# Designing a minibinder against a nuclear transport factor 2 family protein

The binder covers a patch of target helices, strands and loops where aromatic and aliphatic side chains lie among charged ones. The target is a nuclear transport factor 2 family protein from Bacteroidota, possibly one domain of it.

Target sequence: MDLQKNIERLLDMESIKNLRIRYTHALDSMHISEAITVFSADAFCQTDRDPWIGRNAIRQGLEKAFKDYDVENYGSYPFMHIVSNHLIEFKNDYQATGKCYLVDTVTQREKDEFPLLLLGVYIDEYEKINGQWLIIKSHLNVNWPERNY

Starting binder, 80 residues: GVKLKNGGYVSYFEFMYLYSETKHLIKKRLKKVKESKNPDEKEIEELKKLLEILEKAKKEGDYEELKKLYNKFKDELVYV

This is the structural model for those sequences.
């Protein structure tokens, strides 16, 4: 009987989905120290620039992005990250990959400004390490907008 | 769509994204200069003038000027 295995797989799927859910809620509430806990100690994160490697580099990168975006010094986080359509594929009991859609919006814009920041996909690799699923590698693939115009 | 200065149209999303992010990026540079150890008043004036040029480009549907301004500051964009 593989019922116990099926239950474990379902719980693993929910744990992986919760990585991105926890990440977005932590970022959007200014808890960057909590947000980085979804990553492994040596996690690789990259978009179209140099990667951030390790939790400390990821923390510093997120803190700088947040501070730099707060041009009016409100001291608040002006984004809302909406994640959905999290497709997960298991390689084995301890390794998986995923694609998670991102709609990123700016919540502190002036009346006639456009709130949508980007449409993209988190392309993730996950490992279960010491009983916990963590993101070990992430690429943010930006589908819109383009970097060059 | 948005009616362009030279005729024709571009998508509202694209035009308004470029305006909104360029405005933000100029303000970001302005904050950085103002908070530096020895703020360069000439650069502050130039950045304020670029904001005026940006507002004019938006009003006139000047997509080419908008793209020019965006591209000038685009390397300061950070995606997370």
């Amino acid at each position: 009987m593989d019922l116990q295995k099926n239950i474990e797989r379902l719980l693993d799927m929910e744990s992986i989905k919760n990585l991105r859910i926890r990440y977005t809620h932590a970022l959007d509430s200014m808890h960057i120290s909590e947000a980085i806990t979804v990553f492994s100690a040596d996690a690789f994160c990259q978009t179209d620039r140099d990667p951030w490697i390790g939790r400390n580099a990821i923390r510093q990168g997120l803190e700088k992005a947040f501070k730099d975006y707060d041009v009016e010094n409100y001291g608040s986080y002006p984004f809302m990250h909406i994640v959905s359509n999290h497709l997960i594929e298991f390689k084995n009991d301890y390794q998986a990959t995923g694609k998670c859609y991102l709609v990123d919006t700016v919540t502190q814009r002036e009346k006639d400004e456009f709130p949508l920041l980007l449409l993209g996909v988190y392309i993730d690799e996950y490992e279960k390490i010491n009983g916990q699923w963590l993101i070990i590698k992430s690429h943010l693939n930006v589908n819109w907008p383009e970097r060059n115009y | 769509g948005v009616k362009l200065k030279n005729g024709g149209y571009v998508s509202y999303f694209e035009f308004m994204y470029l305006y909104s992010e360029t405005k933000h990026l100029i303000k970001k540079r302005l904050k950085k200069v103002k908070e530096s150890k020895n703020p360069d008043e000439k650069e502050i004036e130039e950045l304020k003038k670029l904001l005026e040029i940006l507002e004019k480009a938006k009003k006139e549907g000047d997509y080419e000027e908008l793209k020019k301004l965006y591209n000038k500051f685009k390397d300061e964009l950070v995606y997370v």

All structures and outcomes here are computational predictions, and none has been checked by experiment. Each candidate is made from, and compared with, the best design so far, called the reference. Substitutions are always in the binder, and the residues they contact belong to the target.

## Lys67→Thr

Q: Lys67, in the binder's third helix, rests against target Tyr149. What does threonine do there?

A: Predicted binding is stronger, and this candidate becomes the reference. Thr67 has no stable target contact, and binder Asn71 stops packing on Tyr149, while binder Tyr79 gains target Pro145. These shifts do not clearly explain the gain.

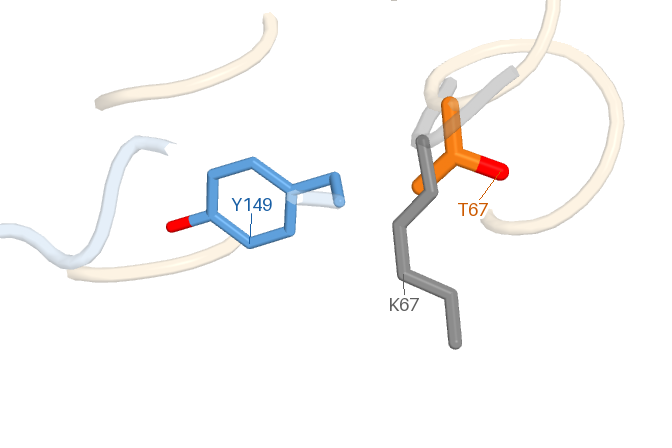
Lys67→Thr beside target Tyr149, with the old side chain gray, the new one orange and target residues blue. The close-ups each come from a single predicted structure, whose polar contacts are dashed; the text goes by what most predictions agree on, which may be fewer bonds.

## Leu18→Phe/Glu55→Tyr/Tyr70→Phe/Tyr79→Glu

Q: Leu18 and Tyr70 lean on target Tyr149, and Glu55 sits near the like-charged Asp112. Tyr79, in the binder's tail, packs against target Leu117, Leu118, Val142 and their neighbors. How does replacing all four fare?

A: It gives a poorer predicted binder. Both phenylalanines lose Tyr149, and Tyr55 makes no lasting contact. Glu79 pairs with target Arg147 but lies near Asp48, so a charge may be a poor exchange for the ring.

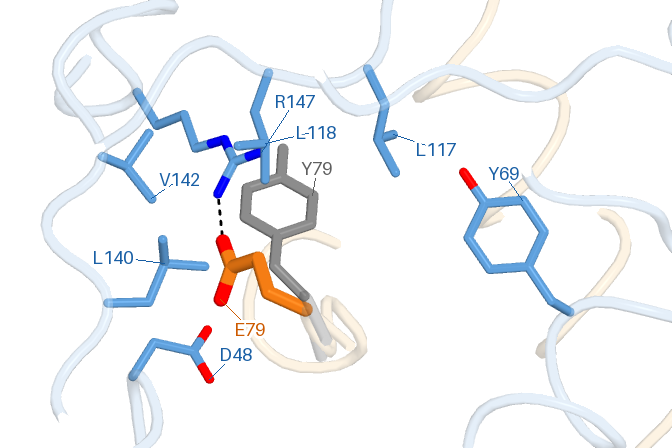
Tyr79→Glu among target Asp48, Leu118, Val142 and Arg147.

## Met16→Phe/Lys27→Arg/Lys58→Gln/Asn71→Phe

Q: Met16 touches target Phe114, Lys27 meets Val71 and Glu72, Lys58 pairs with Asp112, and Asn71 hydrogen-bonds to the Tyr149 backbone. What follows from these substitutions?

A: Predicted binding is reduced. The phenylalanines pack on the same partners, but Arg27 switches to target Asp112 and Glu113, and Gln58 loses the salt bridge. The disrupted polar contacts may contribute.

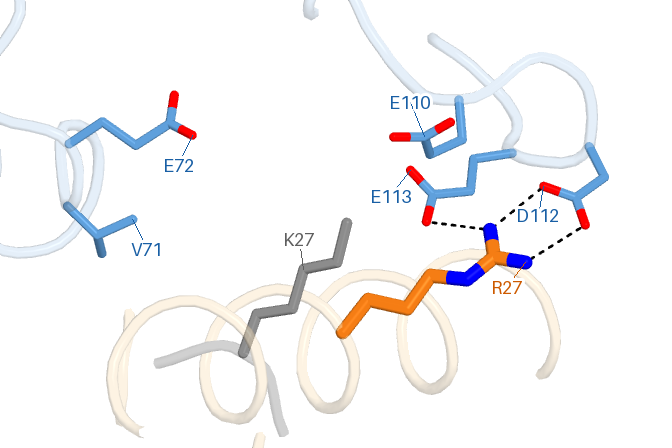
Lys27→Arg with target Val71, Glu72, Asp112 and Glu113.

## Tyr17→Arg/Lys23→Glu/Lys58→Arg/Val80→Ser

Q: Tyr17 lies on target Trp144 and Pro145, Lys23 and Lys58 pair with the acidic loop spanning Glu110 to Glu113, and Val80 touches Leu62. What happens when all four change?

A: The calculation strongly disfavors the candidate and cannot place it reliably, so no new contacts can be read. Lost hydrophobic packing and a charge reversal facing the acidic loop are plausible causes.

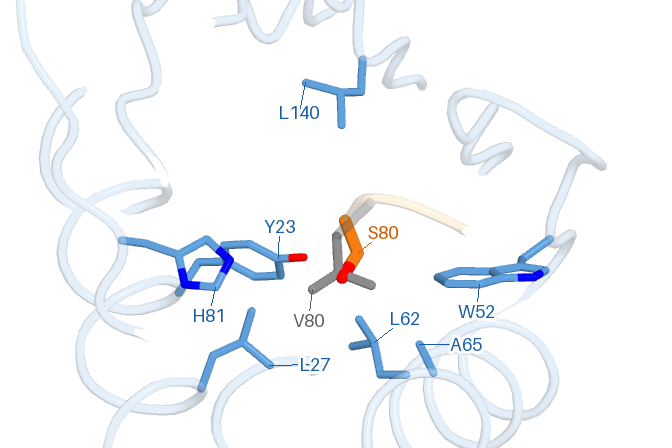
Val80→Ser with target Tyr23, Leu27 and Leu62.

## Tyr79→Phe

Q: Tyr79 packs among target Asp48, Leu117, Leu118, Val142, Pro145 and Arg147. Does its hydroxyl matter?

A: Predicted binding is essentially unchanged, and the reference stays. Phe79 keeps the same contacts, suggesting that the ring does the work.

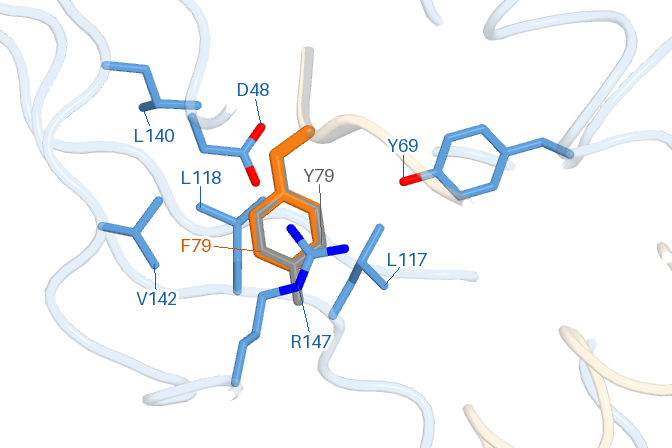
Tyr79→Phe among target Leu117, Leu118, Val142 and Arg147.

## Tyr17→Trp/Glu21→Gln/Lys31→Arg/Val78→Gln

Q: In the first helix, Tyr17 covers target Trp144 and Pro145, Glu21 grazes Leu117, and Lys31 hydrogen-bonds to Lys67, Asp70 and Asn73. In the tail, Val78 touches target Thr47, Arg49 and Trp52. What does this set do?

A: It is predicted to stabilize the complex, and all four substitutions carry forward. Trp17 adds packing on target Phe114, Leu117, Arg147 and Tyr149, and its indole can donate the new hydrogen bond to the Leu117 backbone. Gln78 hydrogen-bonds to Thr47, Arg31 keeps the lysine's bonds, and Gln21 stays peripheral. The broader ring and added bonds could both help, though no substitution is isolated.

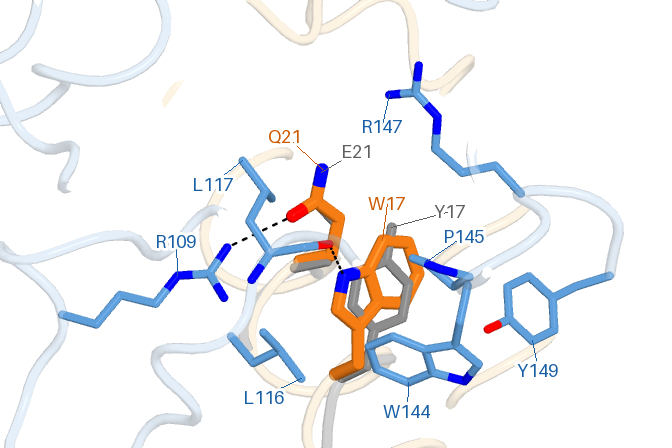
Tyr17→Trp/Glu21→Gln with target Arg109, Leu117, Trp144 and Pro145.

## Glu14→Thr/Tyr19→Met/Lys27→Gln/Leu77→Arg

Q: Glu14 hydrogen-bonds to target Trp144 and Tyr149, Tyr19 skims Asp112 and Glu113, Lys27 pairs with Glu72, and Leu77 packs on Asp68 and Tyr69. How does this candidate compare?

A: Predicted binding is about level, so the reference is retained. The bonds from position 14 and the Glu72 salt bridge disappear, while Arg77 keeps Tyr69 and a backbone bond to Arg147. New contacts from binder Tyr70 and Phe73 to target Asn148 may compensate.

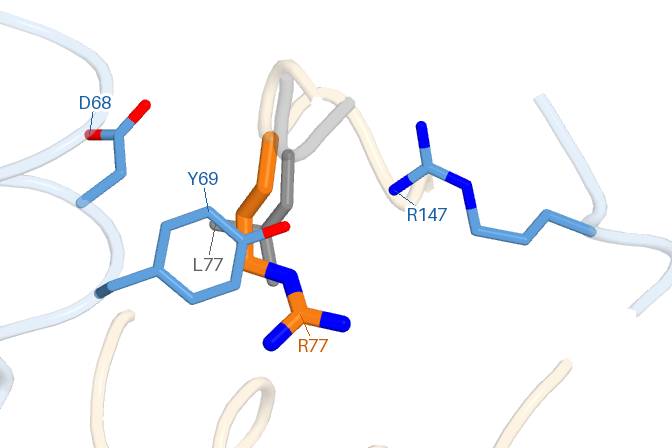
Leu77→Arg beside target Asp68, Tyr69 and Arg147.

## Asp75→Glu

Q: Asp75, in the tail, forms a salt bridge with target Arg147 and a backbone hydrogen bond to Arg49. What does a longer acid do?

A: Predicted binding is weaker. Glu75 loses Arg147 and only brushes Arg49, whose backbone bond passes to binder Glu76. Reach appears to matter as well as charge.

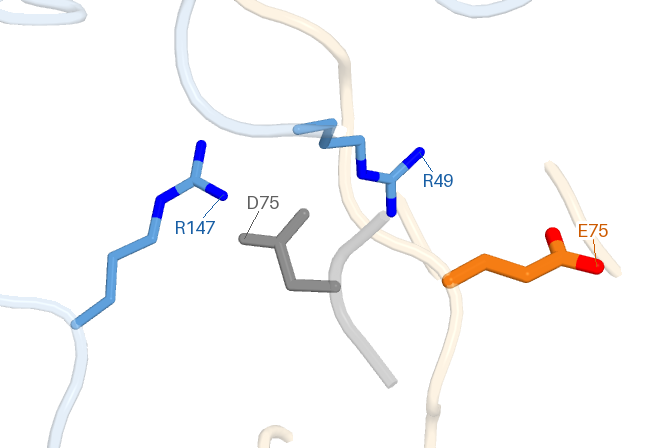
Asp75→Glu with target Arg49 and Arg147.

## Tyr70→Gln

Q: Tyr70, in the third helix, packs on target Tyr149. How does glutamine compare?

A: The calculation favors neither, and the reference stands. Gln70 gives up Tyr149, while binder Asn71 gains a hydrogen bond to target Asn148. This aromatic contact seems dispensable.

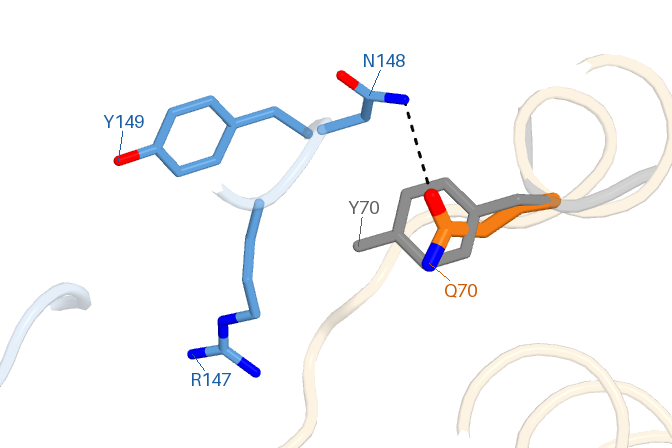
Tyr70→Gln near target Asn148 and Tyr149.

## Asp75→Trp

Q: Asp75 both packs against target Arg147 and pairs with its charge. What does a large aromatic do instead?

A: The candidate is a much poorer predicted binder. Trp75 keeps the Arg147 packing and the backbone bond to Arg49, but cannot form a salt bridge, and binder Trp17 loses Arg147. Packing alone appears to be insufficient.

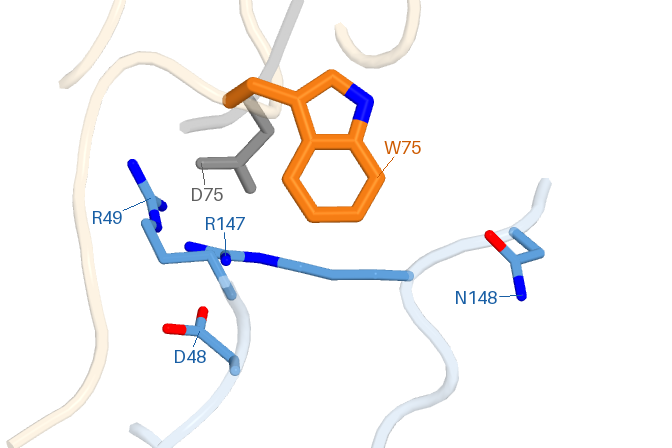
Asp75→Trp with target Arg49 and Arg147.

## Asp75→Gln

Q: What if Asp75, the partner of target Arg49 and Arg147, becomes a neutral amide?

A: Predicted binding is sharply reduced. Gln75 holds no steady contact with the target. Every replacement tried here loses the Arg147 salt bridge, and the uncharged ones fare worst, which suggests that this position needs a short acid.

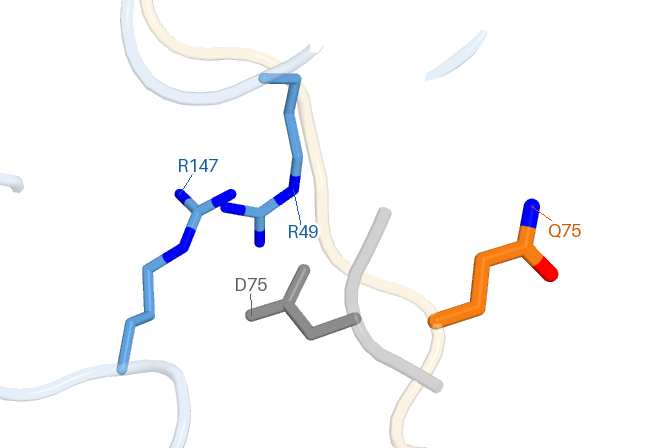
Asp75→Gln near target Arg49 and Arg147.

## Leu18→Tyr/Gln21→Tyr/Leu77→Pro/Tyr79→Lys

Q: Leu18 touches target Tyr149, Gln21 lies lightly against Leu117, Leu77 bonds through its backbone to Arg147, and Tyr79 packs on Leu117, Leu118 and Val142. What is the combined effect?

A: The set is predicted to destabilize the complex. Tyr21 packs on Leu117, but Tyr18 leaves Tyr149 and Pro77 loses the Arg147 bond. Lys79 pairs with target Asp48 while giving up Leu117 and Val142 and approaching the positive Arg49 and Arg147, probably a poor trade.

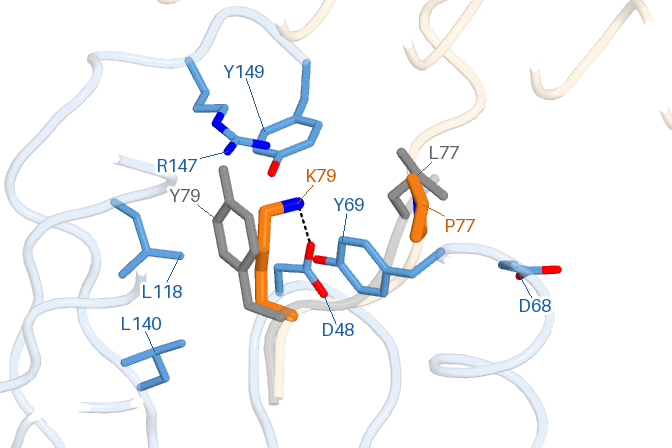
Tyr79→Lys/Leu77→Pro with target Asp48, Tyr69, Leu118 and Arg147.

## Gln21→Leu/Thr67→Glu/Glu76→Tyr/Val80→Glu

Q: Gln21 and Glu76 make only glancing contacts, and Thr67 touches target Tyr149 in this reference. Val80 nestles against target Leu27 and Leu62. How do these substitutions fare?

A: Predicted binding is far weaker, with no trustworthy arrangement of the complex. Putting a charge among leucines at position 80 is a plausible cause, but the other changes cannot be excluded.

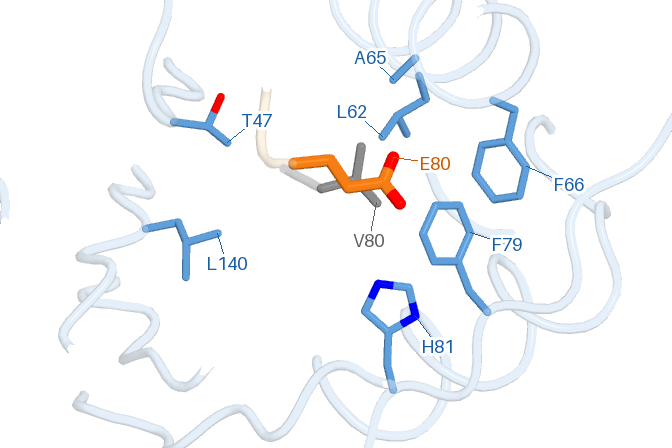
Val80→Glu with target Leu62, Phe66 and His81.

## Trp17→Tyr/Gln21→Glu/Gln78→Ile/Tyr79→Arg

Q: Trp17 spans target Phe114, Leu117 and Trp144, Gln21 grazes Arg109, Gln78 bonds to Thr47 and Tyr69, and Tyr79 packs on Leu117, Leu118 and Val142. What comes of changing them together?

A: The calculation heavily disfavors it. Glu21 gains a salt bridge to Arg109, but Tyr17 covers less surface, Ile78 loses both bonds, and Arg79 sits near the like-charged target Arg147. The losses probably outweigh the new pair.

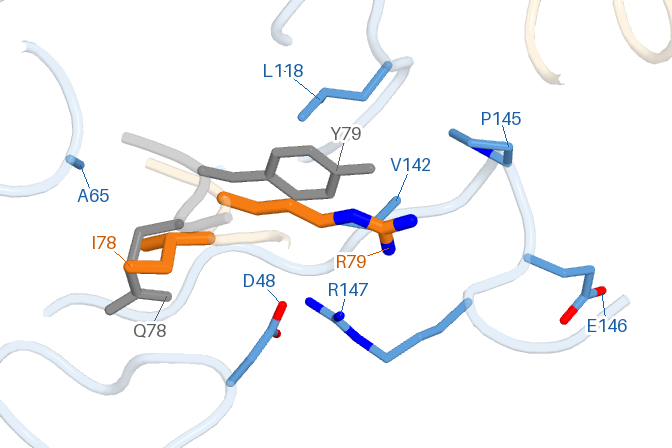
Tyr79→Arg/Gln78→Ile with target Ala65, Leu118, Val142 and Arg147.

## Leu18→Asp/Gln21→Asp/Thr67→Trp/Tyr70→Asp

Q: Leu18, Thr67 and Tyr70 surround target Tyr149, while Gln21 lies near Arg109. What do three acids and a tryptophan do?

A: They make a poorer predicted binder. Asp18, Trp67 and Asp70 have no persistent contacts, and Asp21 only brushes Arg109. Losing these Tyr149 contacts together may cost more than losing that of Tyr70 alone.

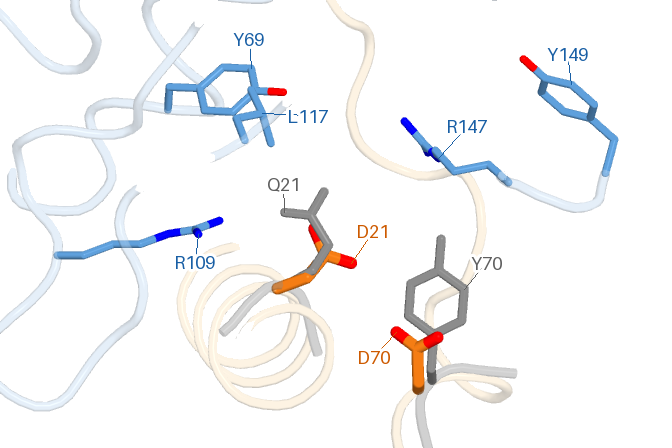
Gln21→Asp/Tyr70→Asp with target Arg109, Arg147 and Tyr149.

## Glu14→Lys/Ser20→Pro/Lys27→Ser/Lys58→Ile

Q: Glu14 bonds to target Trp144 and Tyr149, Ser20 bonds to the Phe114 backbone, and Lys27 and Lys58 pair with Glu72 and Asp112. What happens on replacing them?

A: Predicted binding is greatly reduced. Those polar links all vanish, although Lys14 packs on Tyr149 and Pro20 on target Arg109 and Glu113. Proline may also distort the first helix, whose Tyr12 and Phe13 lose contacts.

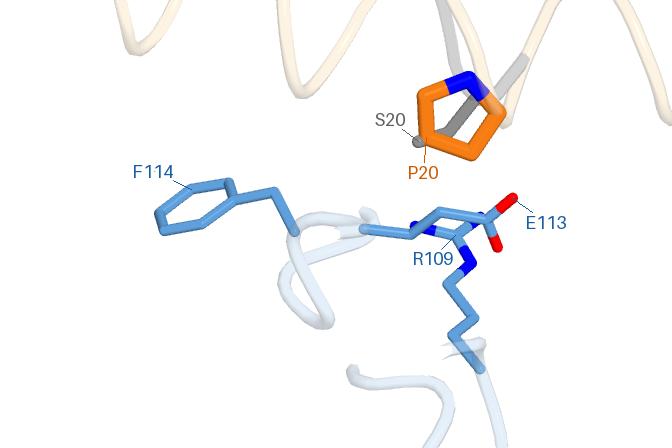
Ser20→Pro beside target Arg109, Glu113 and Phe114.

## Phe13→Met/Lys48→Glu/Lys72→Arg/Tyr79→Phe

Q: Phe13 packs on target Phe114, Leu116 and Trp144, and Tyr79 on Leu117, Leu118 and Val142. Lys48 and Lys72 have no stable target contact. How does this combination perform?

A: Predicted binding is improved, and the candidate becomes the reference. Met13 keeps Phe114 and Trp144, Phe79 adds Pro145, and Glu48 and Arg72 remain out of contact. Since Tyr79→Phe alone was neutral in an earlier background, the source of the gain is unclear.

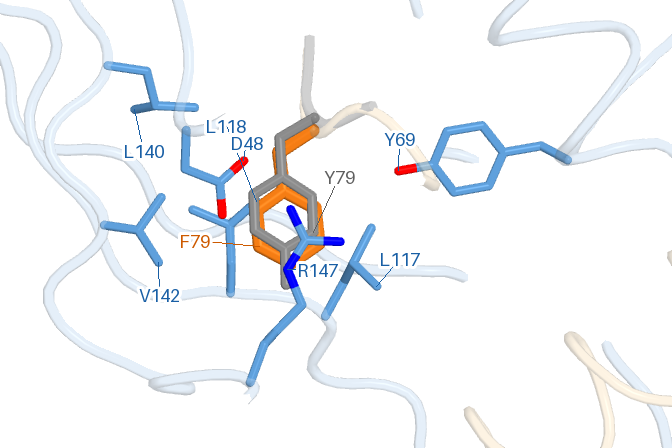
Tyr79→Phe with target Asp48, Leu117, Leu118 and Val142.

## Leu18→Met/Tyr19→Arg/Glu76→Leu/Val80→Thr

Q: Leu18 touches target Tyr149, Tyr19 and Glu76 skim Asp112 and Arg49, and Val80 packs on Leu27 and Leu62. What do these substitutions bring?

A: They are predicted to destabilize the complex substantially. Met18 keeps Tyr149, Arg19 pairs with Asp112, and Leu76 is out of contact. Thr80 hydrogen-bonds to target His81 but loses Leu27, while binder Trp17 loses Arg147 and Tyr149. A polar side chain at 80 may again be unsuitable.

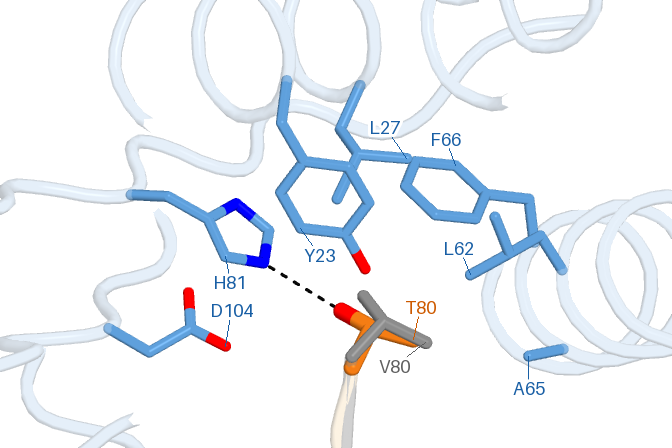
Val80→Thr among target Tyr23, Leu27, Leu62 and His81.

## Met13→Leu/Lys28→Ile/Asn71→Tyr/Phe79→Ala

Q: Met13 touches target Phe114 and Trp144, Lys28 pairs with Asp68, Asn71 bonds to the Tyr149 backbone, and Phe79 packs among Leu117, Leu118 and Val142. What is the result here?

A: Predicted binding is much weaker. Leu13 keeps its partners, while Ile28 and Tyr71 pack but lose their polar links. Ala79 makes only backbone bonds, to target Thr47 and Asp48, so the vacated hydrophobic pocket is a likely contributor.

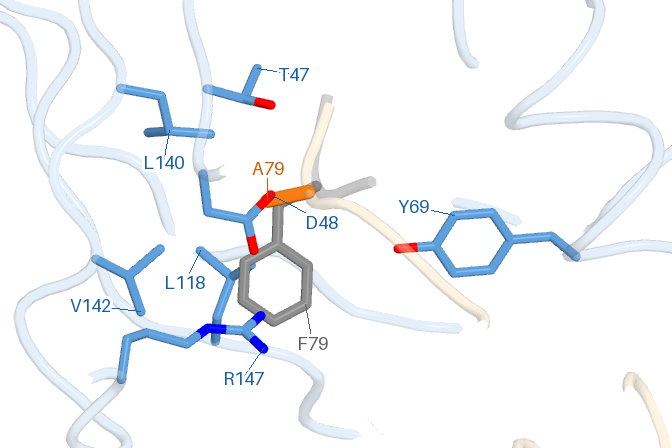
Phe79→Ala among target Thr47, Asp48, Leu118 and Val142.

## The resulting design

The best design combines Lys67→Thr, Tyr17→Trp/Glu21→Gln/Lys31→Arg/Val78→Gln and Phe13→Met/Lys48→Glu/Lys72→Arg/Tyr79→Phe. It is a far better predicted binder than the start, and its interface is modelled with confidence.

Final sequence: GVKLKNGGYVSYMEFMWLYSQTKHLIKKRLRKVKESKNPDEKEIEELEKLLEILEKAKKEGDYEELTKLYNRFKDELQFV

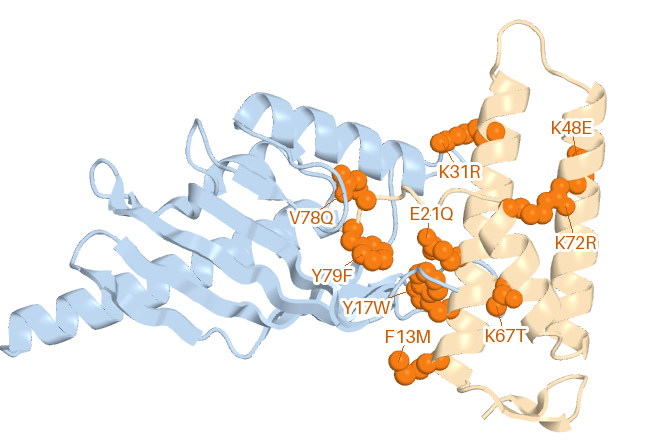
The whole final complex, with the target pale blue, the binder pale orange and side chains that differ from the start as orange spheres.

## What this target wants

The predictions favor a binder anchored by its tail and first helix. The clearest preference, tested by single substitutions, is aspartate at binder position 75, paired with target Arg147. Position 79 accepts tyrosine or phenylalanine against target Leu117, Leu118 and Val142.

Combined substitutions give less certain support to valine at 80 against target Leu27 and Leu62, glutamine at 78 bonding to Thr47, and tryptophan at 17 across Leu117, Trp144 and Pro145. They also favor keeping binder Ser20 by the target's Phe114 backbone, and lysines at 23, 28 and 58 facing target acids. Near target Tyr149, threonine is preferred to lysine at binder position 67, and position 70 tolerates glutamine.

The calculations disfavor longer or uncharged residues at 75. Every candidate with a charged or small residue at 79, a polar one at 80, or proline at 20 also falls behind, though always alongside other changes. A new salt bridge does not rescue predicted binding in candidates that give up this hydrophobic packing.